Side-chain swaps in an antibody Fv against a Methanomicrobiales helicase

The target is an ATP-dependent DNA helicase from Methanomicrobiales, possibly a single domain of it: MDPGQAPQPESLEARVLGLLSVAPRSKAELSRGLGQKEISGQLNKVVRQLLADQMLEYTIPEKPGSQHQKYRLTEKGRAAAAKHGSGGDTP

The starting binder is an antibody Fv: VH: EVQLVQSGAEVKKPGSSVKVSCKASGGNFRNFVISWVRQAPGQGLEWMGVIATRYSAANYAQKFQGRVTITADESTSTAYMELSSLRSEDTAVYYCARLRILRVKSFVLDYWGQGTLVTVSS VL: NFMLTQPHSVSESPGKTVTISCTRSSGSITDSAVQWYQQRPGSAPTTVIYDNTKRPSGVPDRFSGSIDSSSNSASLTISGLKTEDEADYYCQSVDRDTPYLVFGGGTKLTVL

In silico complex, binder last:
Amino acid sequence: MDPGQAPQPESLEARVLGLLSVAPRSKAELSRGLGQKEISGQLNKVVRQLLADQMLEYTIPEKPGSQHQKYRLTEKGRAAAAKHGSGGDTP
Amino acid sequence: EVQLVQSGAEVKKPGSSVKVSCKASGGNFRNFVISWVRQAPGQGLEWMGVIATRYSAANYAQKFQGRVTITADESTSTAYMELSSLRSEDTAVYYCARLRILRVKSFVLDYWGQGTLVTVSS
Amino acid sequence: NFMLTQPHSVSESPGKTVTISCTRSSGSITDSAVQWYQQRPGSAPTTVIYDNTKRPSGVPDRFSGSIDSSSNSASLTISGLKTEDEADYYCQSVDRDTPYLVFGGGTKLTVL
């Protein structure tokens, strides 16, 4: 993006990474933070892809079906969030 | 250099709300993560919450959940903290600070505002 | 879900060395990085140590940070004490991988 232009709309991936930059979140919490009325298929797909790319991890990996399960950023995911301008300023 | 300048001192009645502002300069505000920390007279630092300004993504300490709202306005490079249902124990200096996340487990407040005294008189 | 415990106060003479401890109540001190803040009377805190041992630009090298996993603690060491070092000092870490920041209770350093 050129410095003098308005930002492009953020991708769903970037918004998910940004929401996770300040807290672990369940998929339901992510859906609400995105302004969705319910968990969308697009959100399911993005979360699956980010998990597969090792940008996210489970907070309770030993209990996959836990009702307390949330997603959080890995080091790789935090780097990706920073690339999208999320998760704080760089030095 | 990043600077955070906060709104002036306020005196409030119990049961009312206060909204403290934190104007940033010297960086790209859209990429800031702003944390709010308060300090009661003679006491230590207490974390209240945080906002990633780019997506208005906020998180709050459990103690303040339901009473605190943290927001950001990109057009003015200003973050806000609003605390409702004020009580005398909410009398404190309220600080904003930029949170820099160096890695998943290294979170530093590298620039602090000057603080805003909020006095709740009973 | 942990606390950071600091001594309430410490004192030492100019030119000497002081160490301020920060003990983690549960889990390992090495699970998250420790930051240290200095707060002079009437002023906002400033960072003197981050990421366990690193100094921001402008902070003199007489300030150092360390980690001791055997005592489950972090330490701030200030050598060559000066009267301007008289301040409150706070350690800080994060609970898990989010900005759930945890502060120690603070230590008042008196330079006599």

Binder residues are marked HC for the heavy chain or LC for the light chain, and unmarked residues belong to the target. Numbering runs sequentially along each chain and follows no antibody scheme. Every structure and binding effect here is computed, not measured.

The site includes a helix bearing A14, R15, G18, L19 and S21, with E10 in the loop before it and V22 to R25 in the loop after. R72, the helical E75 and R78, and a glycine-rich tail extend the surface. At the start, CDR-H2 lies along the stretch from E10 to R25, CDR-H3 meets E75 and R78, and CDR-L3 reaches V22 and R72. Each design is built from, and compared with, the best so far, called the template.

What does HC R30H do in CDR-H1? It is predicted to leave binding about the same. Arginine forms a salt bridge with E10, while the shorter, mostly neutral histidine finds no lasting partner. The bridge seems dispensable, and the template is unchanged.

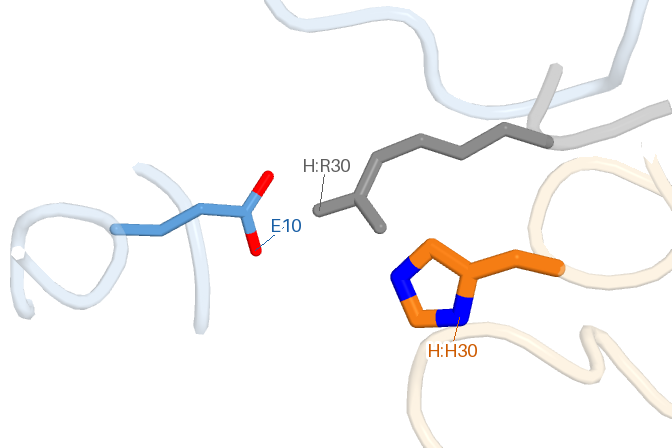
HC R30H is shown beside E10, with the old side chain gray, the new one orange and the target's residues blue. These views use one predicted model apiece and draw its polar contacts as dashes; a bond that most other predictions lack is treated as absent in the text.

How does HC R54V fare in CDR-H2? This swap is predicted to weaken binding and is dropped. Arginine rests against E10 and G85 and pairs its charge with E10, whereas valine cannot be placed reliably. A short, uncharged side chain probably lacks both the reach and the attraction this spot calls for.

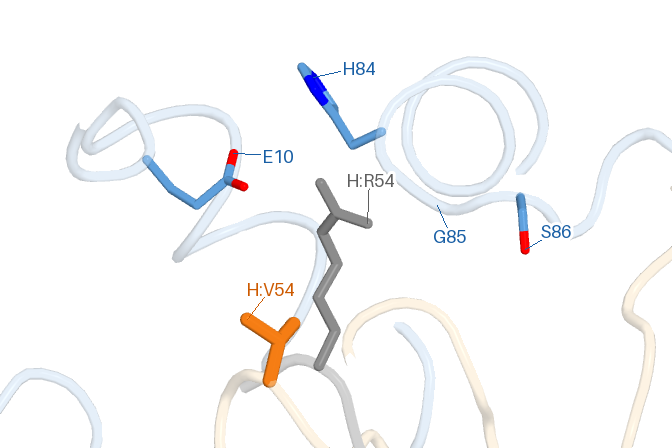
HC R54V is shown with target residues E10, H84, G85 and S86.

What follows from HC R98L with HC V104G, both in CDR-H3? Predicted binding hardly moves, so neither is kept. HC R98 only grazes D89, and leucine makes no consistent contact. Glycine gives up most of the contact that HC V104 has with E75, suggesting that this packing matters little here.

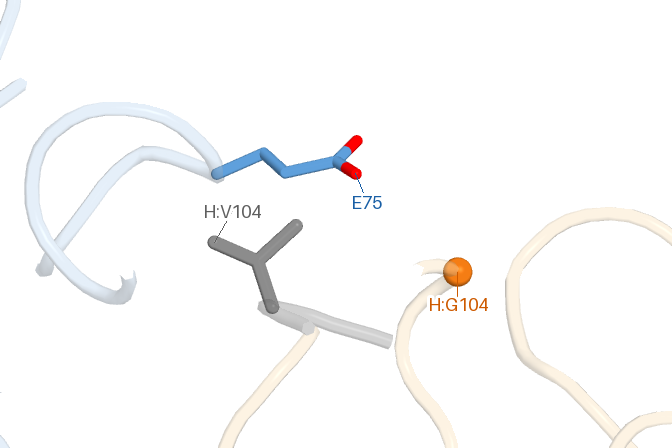
HC V104G is shown near E75, with the old binder overlaid on the new pose.

What about HC R103K, also in CDR-H3? Binding is predicted to stay level, and the template stands. Arginine brushes E75 and R78, while lysine keeps the positive charge and brushes only R78. Elsewhere, HC R100 gains a salt bridge with D89, without evident net benefit.

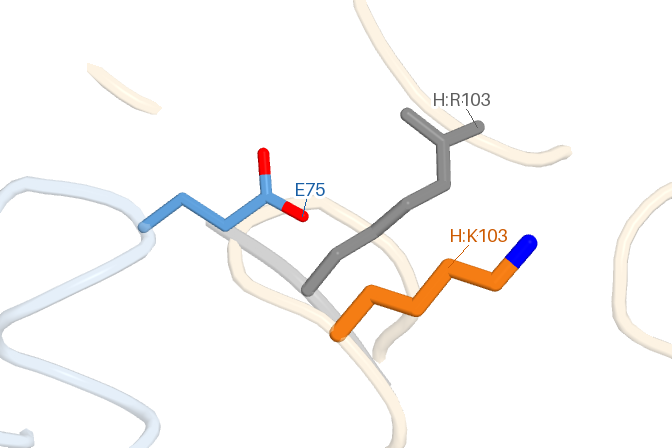
HC R103K is shown with target residue E75.

How does a design with HC N59I in CDR-H2 and LC T98V in CDR-L3 compare? It is predicted to impair binding severely and is discarded. HC N59 hydrogen-bonds to the backbone of V22 and sits against V22 and A23, while LC T98 skims V22 and P24. Neither replacement has a well-defined placement. Isoleucine's side chain cannot supply that hydrogen bond, a plausible cause, although the swaps are not tested separately.

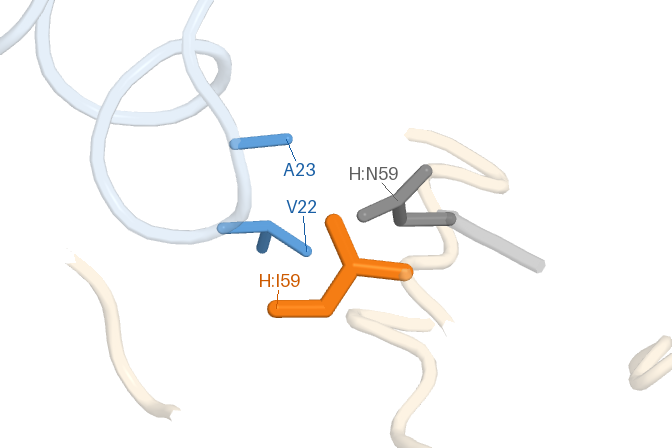
HC N59I is shown with target residues V22 and A23.

What happens with HC V50F in CDR-H2 and LC T98I in CDR-L3? Together they are predicted to weaken binding, and both are left behind. Phenylalanine meets V22 as valine does, and isoleucine turns a light touch on P24 into real packing. However, HC A57 loses L19 and HC I101 loses R78, so the added bulk may shift the binder away from other contacts.

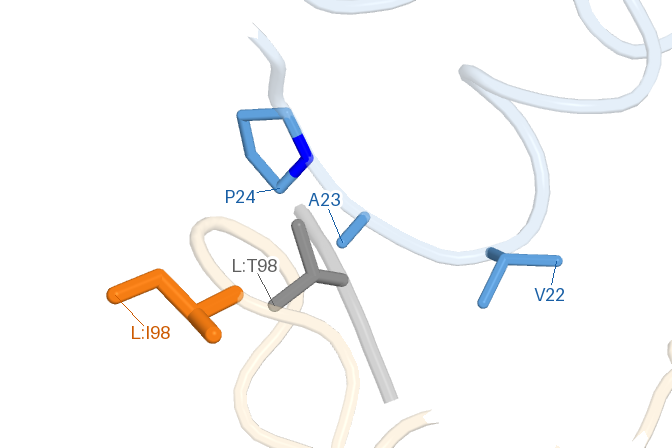
LC T98I is shown with target residues V22, A23 and P24.

And HC V50T in CDR-H2 with HC I101V in CDR-H3? This pair is predicted to impair binding and is not adopted. Threonine resembles valine in shape but is polar, and it keeps only a faint contact with V22. Valine at HC 101 still lies against R78. Poorer hydrophobic cover of V22 may be responsible, though the shorter CDR-H3 side chain could contribute.

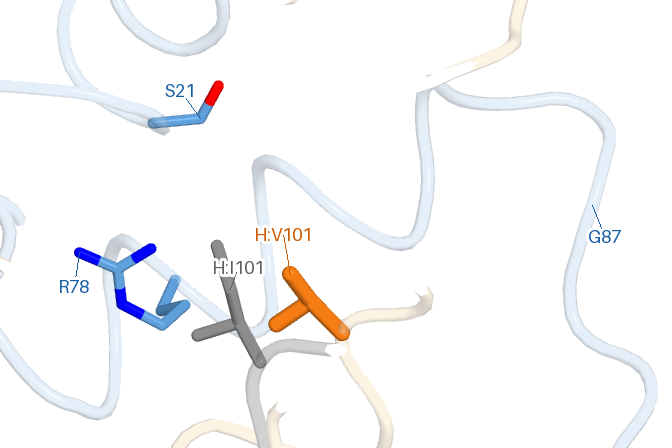
HC I101V is shown with target residues S21, R78 and G87.

What do HC F32Y and HC V33L do in CDR-H1? They make little difference to predicted binding and are not kept. Neither aromatic residue at HC 32 holds a steady contact. At HC 33, a glancing touch on V22 gives way to packing against G88, with no apparent advantage.

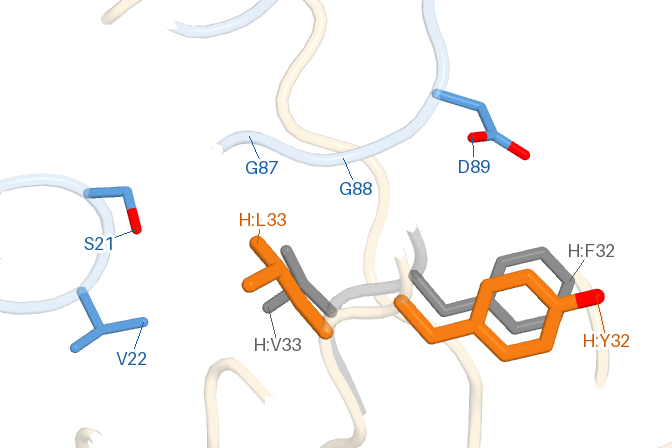
HC V33L and HC F32Y are shown with S21, V22, G87, G88 and D89.

What comes of HC Y55F in CDR-H2 with HC R103S in CDR-H3? The pair is predicted to strengthen binding greatly, and this design becomes the template. Without its hydroxyl, the ring keeps E10, R15 and G18 and adds A14 and S86. Serine only skims E75, where arginine skims both E75 and R78, and LC R96 now leans on R72. A nonpolar side chain may suit the helix face better, and removing a positive charge near R78 may also help, but neither swap can be credited alone.

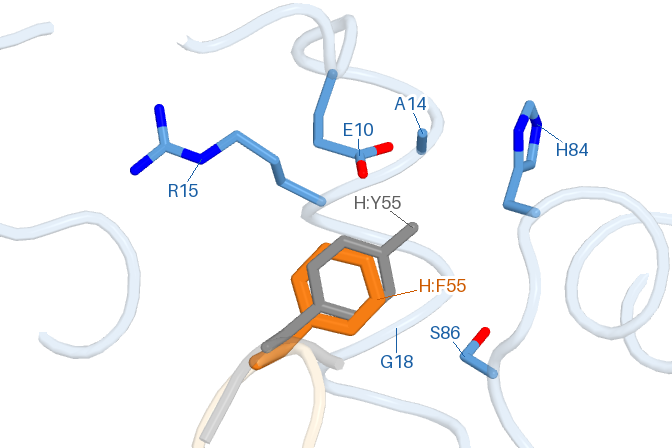
HC Y55F is shown with target residues E10, A14, R15, G18, H84 and S86.

How does this template respond to HC R30K in CDR-H1? Predicted binding is essentially unchanged, and arginine stays. Though still positive, lysine loses the E10 salt bridge and merely grazes G85, another sign that this bridge adds little.

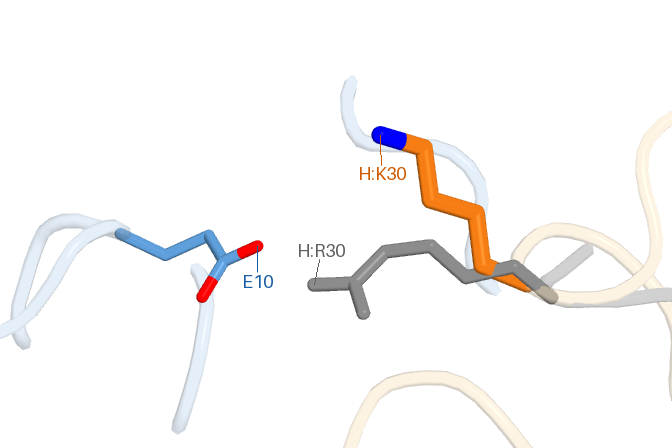
HC R30K is shown with target residue E10.

What is the effect of HC R100Y in CDR-H3? It is predicted to leave binding much as it is, so it is not carried forward. Arginine lies along D89 and T90 and hydrogen-bonds to their backbones. Tyrosine retains only the packing with T90, and HC V104 stops packing against E75. The contacts do not explain why these losses cost so little.

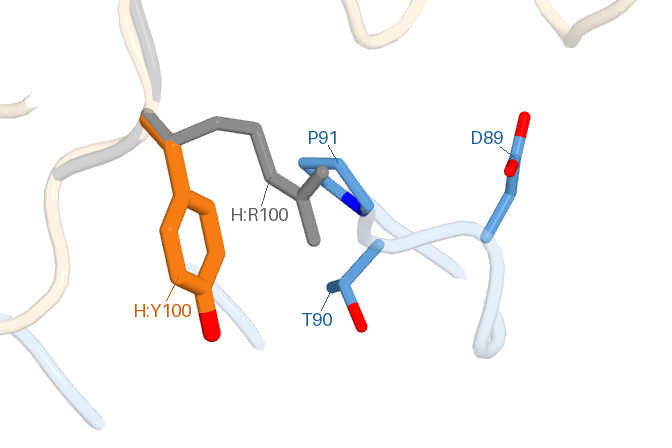
HC R100Y is shown with target residues D89, T90 and P91.

What if HC A52Y in CDR-H2 accompanies HC I101Q in CDR-H3? The combination is predicted to weaken binding sharply and is set aside. Tyrosine presses against S21 and V22, which alanine scarcely reaches. Glutamine trades isoleucine's packing with R78 and G87 for faint contact with R78 and A82. Meanwhile HC V50 loses V22, HC F55 loses E10, and HC V104 loses its backbone hydrogen bond to E75. Crowding by the ring, loss of a hydrophobic anchor, or both could be at work.

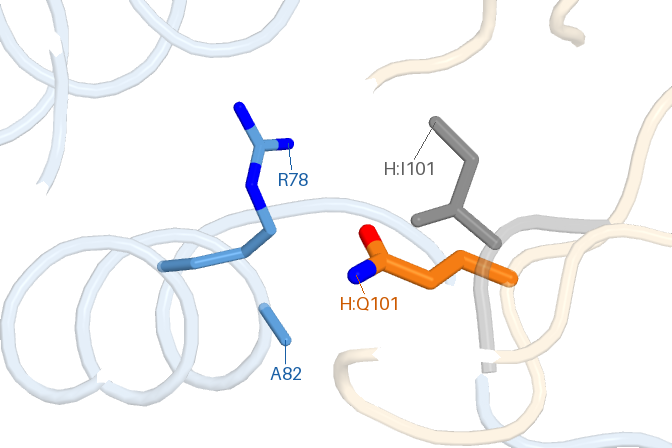
HC I101Q is shown near R78 and A82, with the old binder overlaid on the new pose.

Where does HC A58T in CDR-H2 lead? It is predicted to improve binding and joins the template. Both residues hydrogen-bond to R25 through their backbone, so the contacts offer no explanation. The branched threonine might steady the local backbone, but that is conjecture.

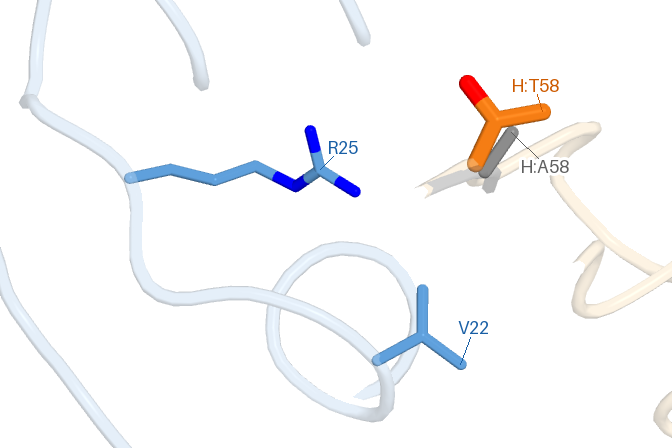
HC A58T is shown with target residues V22 and R25.

How do HC A57L in CDR-H2 and HC S103N in CDR-H3 perform? They are predicted to impair binding heavily, and the template stands. Leucine meets L19 as alanine does, and asparagine, like serine, only brushes E75 and R78. HC V104 gains T74, while HC R30 loses its E10 bridge. Since that bridge is expendable in other designs, a poor fit of leucine against the helix seems likelier, though asparagine may share the blame.

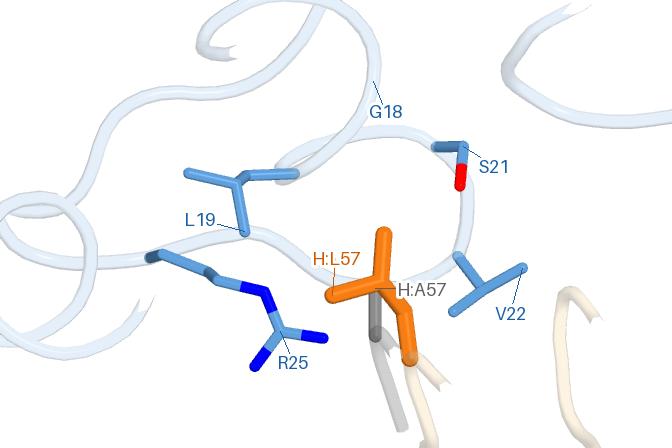
HC A57L is shown with target residues G18, L19, S21, V22 and R25.

What results from HC F55V in CDR-H2 with LC P99G in CDR-L3? These swaps are predicted to strengthen binding, and both enter the template. Valine keeps R15 and G18 but gives up E10 and A14. Glycine replaces proline's packing against V22 with light contact at V22 and P24. The gains lie in CDR-H3, where HC I101 adds a backbone hydrogen bond to R78 and HC V104 shifts its packing from E75 to T74 and R78. The smaller residues may together let the Fv settle differently.

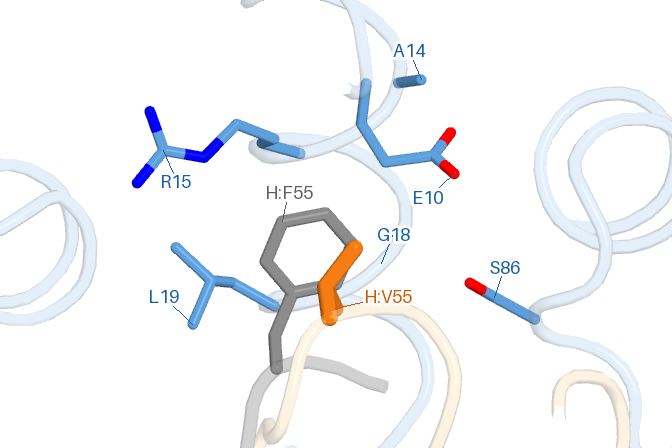
HC F55V is shown with target residues E10, A14, R15, G18, L19 and S86.

What about HC V55F in CDR-H2 alongside HC S103M in CDR-H3? This pairing is predicted to weaken binding and is dropped. Phenylalanine adds E10 to R15 and G18, and both methionine and HC V104 settle against E75. Yet HC N31 loses its backbone hydrogen bond with G88, HC V33 slips off G88, and HC R54 no longer packs against E10. Bulk at either position may disturb the hold on the tail.

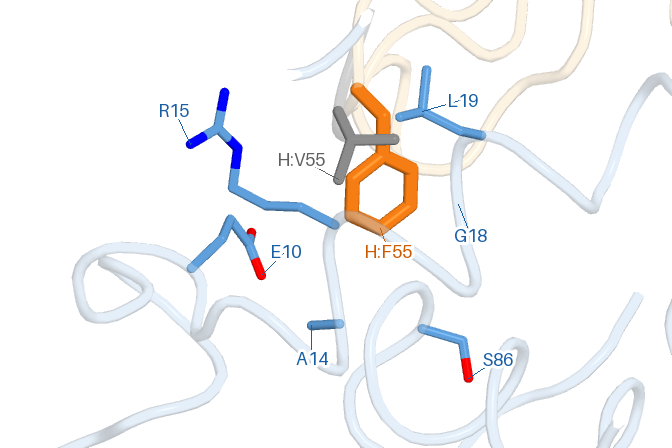
HC V55F is shown with target residues E10, A14, R15, G18, L19 and S86.

What does HC R30M do in CDR-H1? Binding is predicted to remain about the same, and the template keeps arginine. Uncharged methionine cannot bridge to E10 and only skims G85, while HC R100 loses its packing against D89. Once more, the charge at HC 30 appears optional.

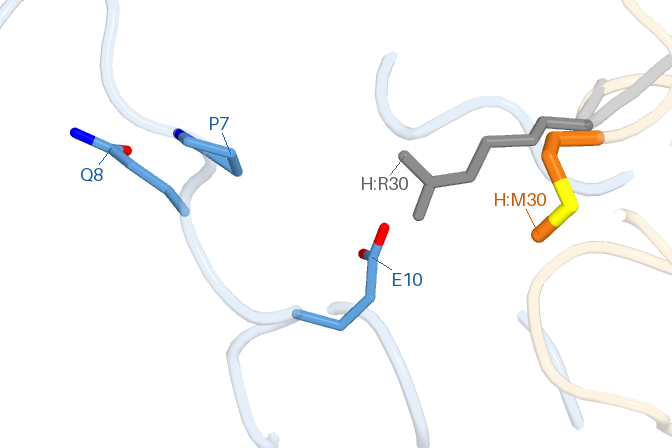
HC R30M is shown with target residues P7, Q8 and E10.

The best design overall differs from the start by HC Y55V, HC A58T, HC R103S and LC P99G. Together these are predicted to improve binding greatly, and the interface is modelled with confidence.

Its sequence is: VH: EVQLVQSGAEVKKPGSSVKVSCKASGGNFRNFVISWVRQAPGQGLEWMGVIATRVSATNYAQKFQGRVTITADESTSTAYMELSSLRSEDTAVYYCARLRILSVKSFVLDYWGQGTLVTVSS VL: NFMLTQPHSVSESPGKTVTISCTRSSGSITDSAVQWYQQRPGSAPTTVIYDNTKRPSGVPDRFSGSIDSSSNSASLTISGLKTEDEADYYCQSVDRDTGYLVFGGGTKLTVL

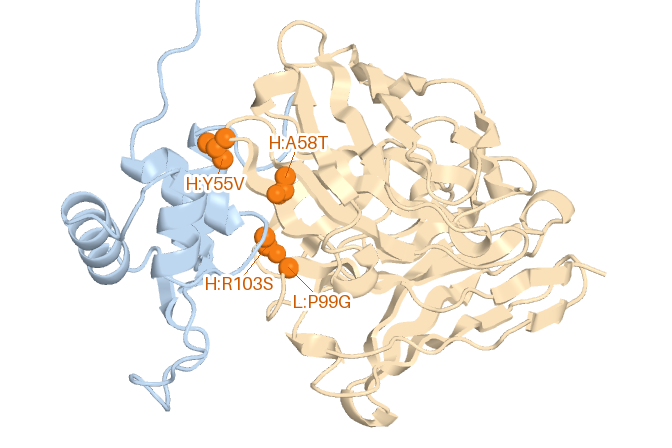
The whole final complex is shown with the target pale blue, the binder pale orange and the side chains that differ from the start as orange spheres.

For this target, the predictions favor an interface centered on CDR-H2. Arginine at HC 54, pairing with E10, and threonine at HC 58, beside R25, have the support of single swaps. Paired swaps point less directly to asparagine at HC 59 for the V22 backbone, valine at HC 50 against V22, and a nonpolar residue at HC 55 over R15 and G18, with valine there doing best in combination with LC G99. In CDR-H3, they favor hydrophobic isoleucine at HC 101 against R78 and G87, and a small serine at HC 103.

HC 30 and HC 100 tolerate the replacements tried, despite their polar contacts. The predictions argue against putting branched hydrophobic residues at HC 54 or HC 59 and, with the caution due to paired swaps, against bulk at HC 50, HC 52 or HC 57 and polarity at HC 50 or HC 101. A larger side chain can gain contact locally while the rest of the interface loses it.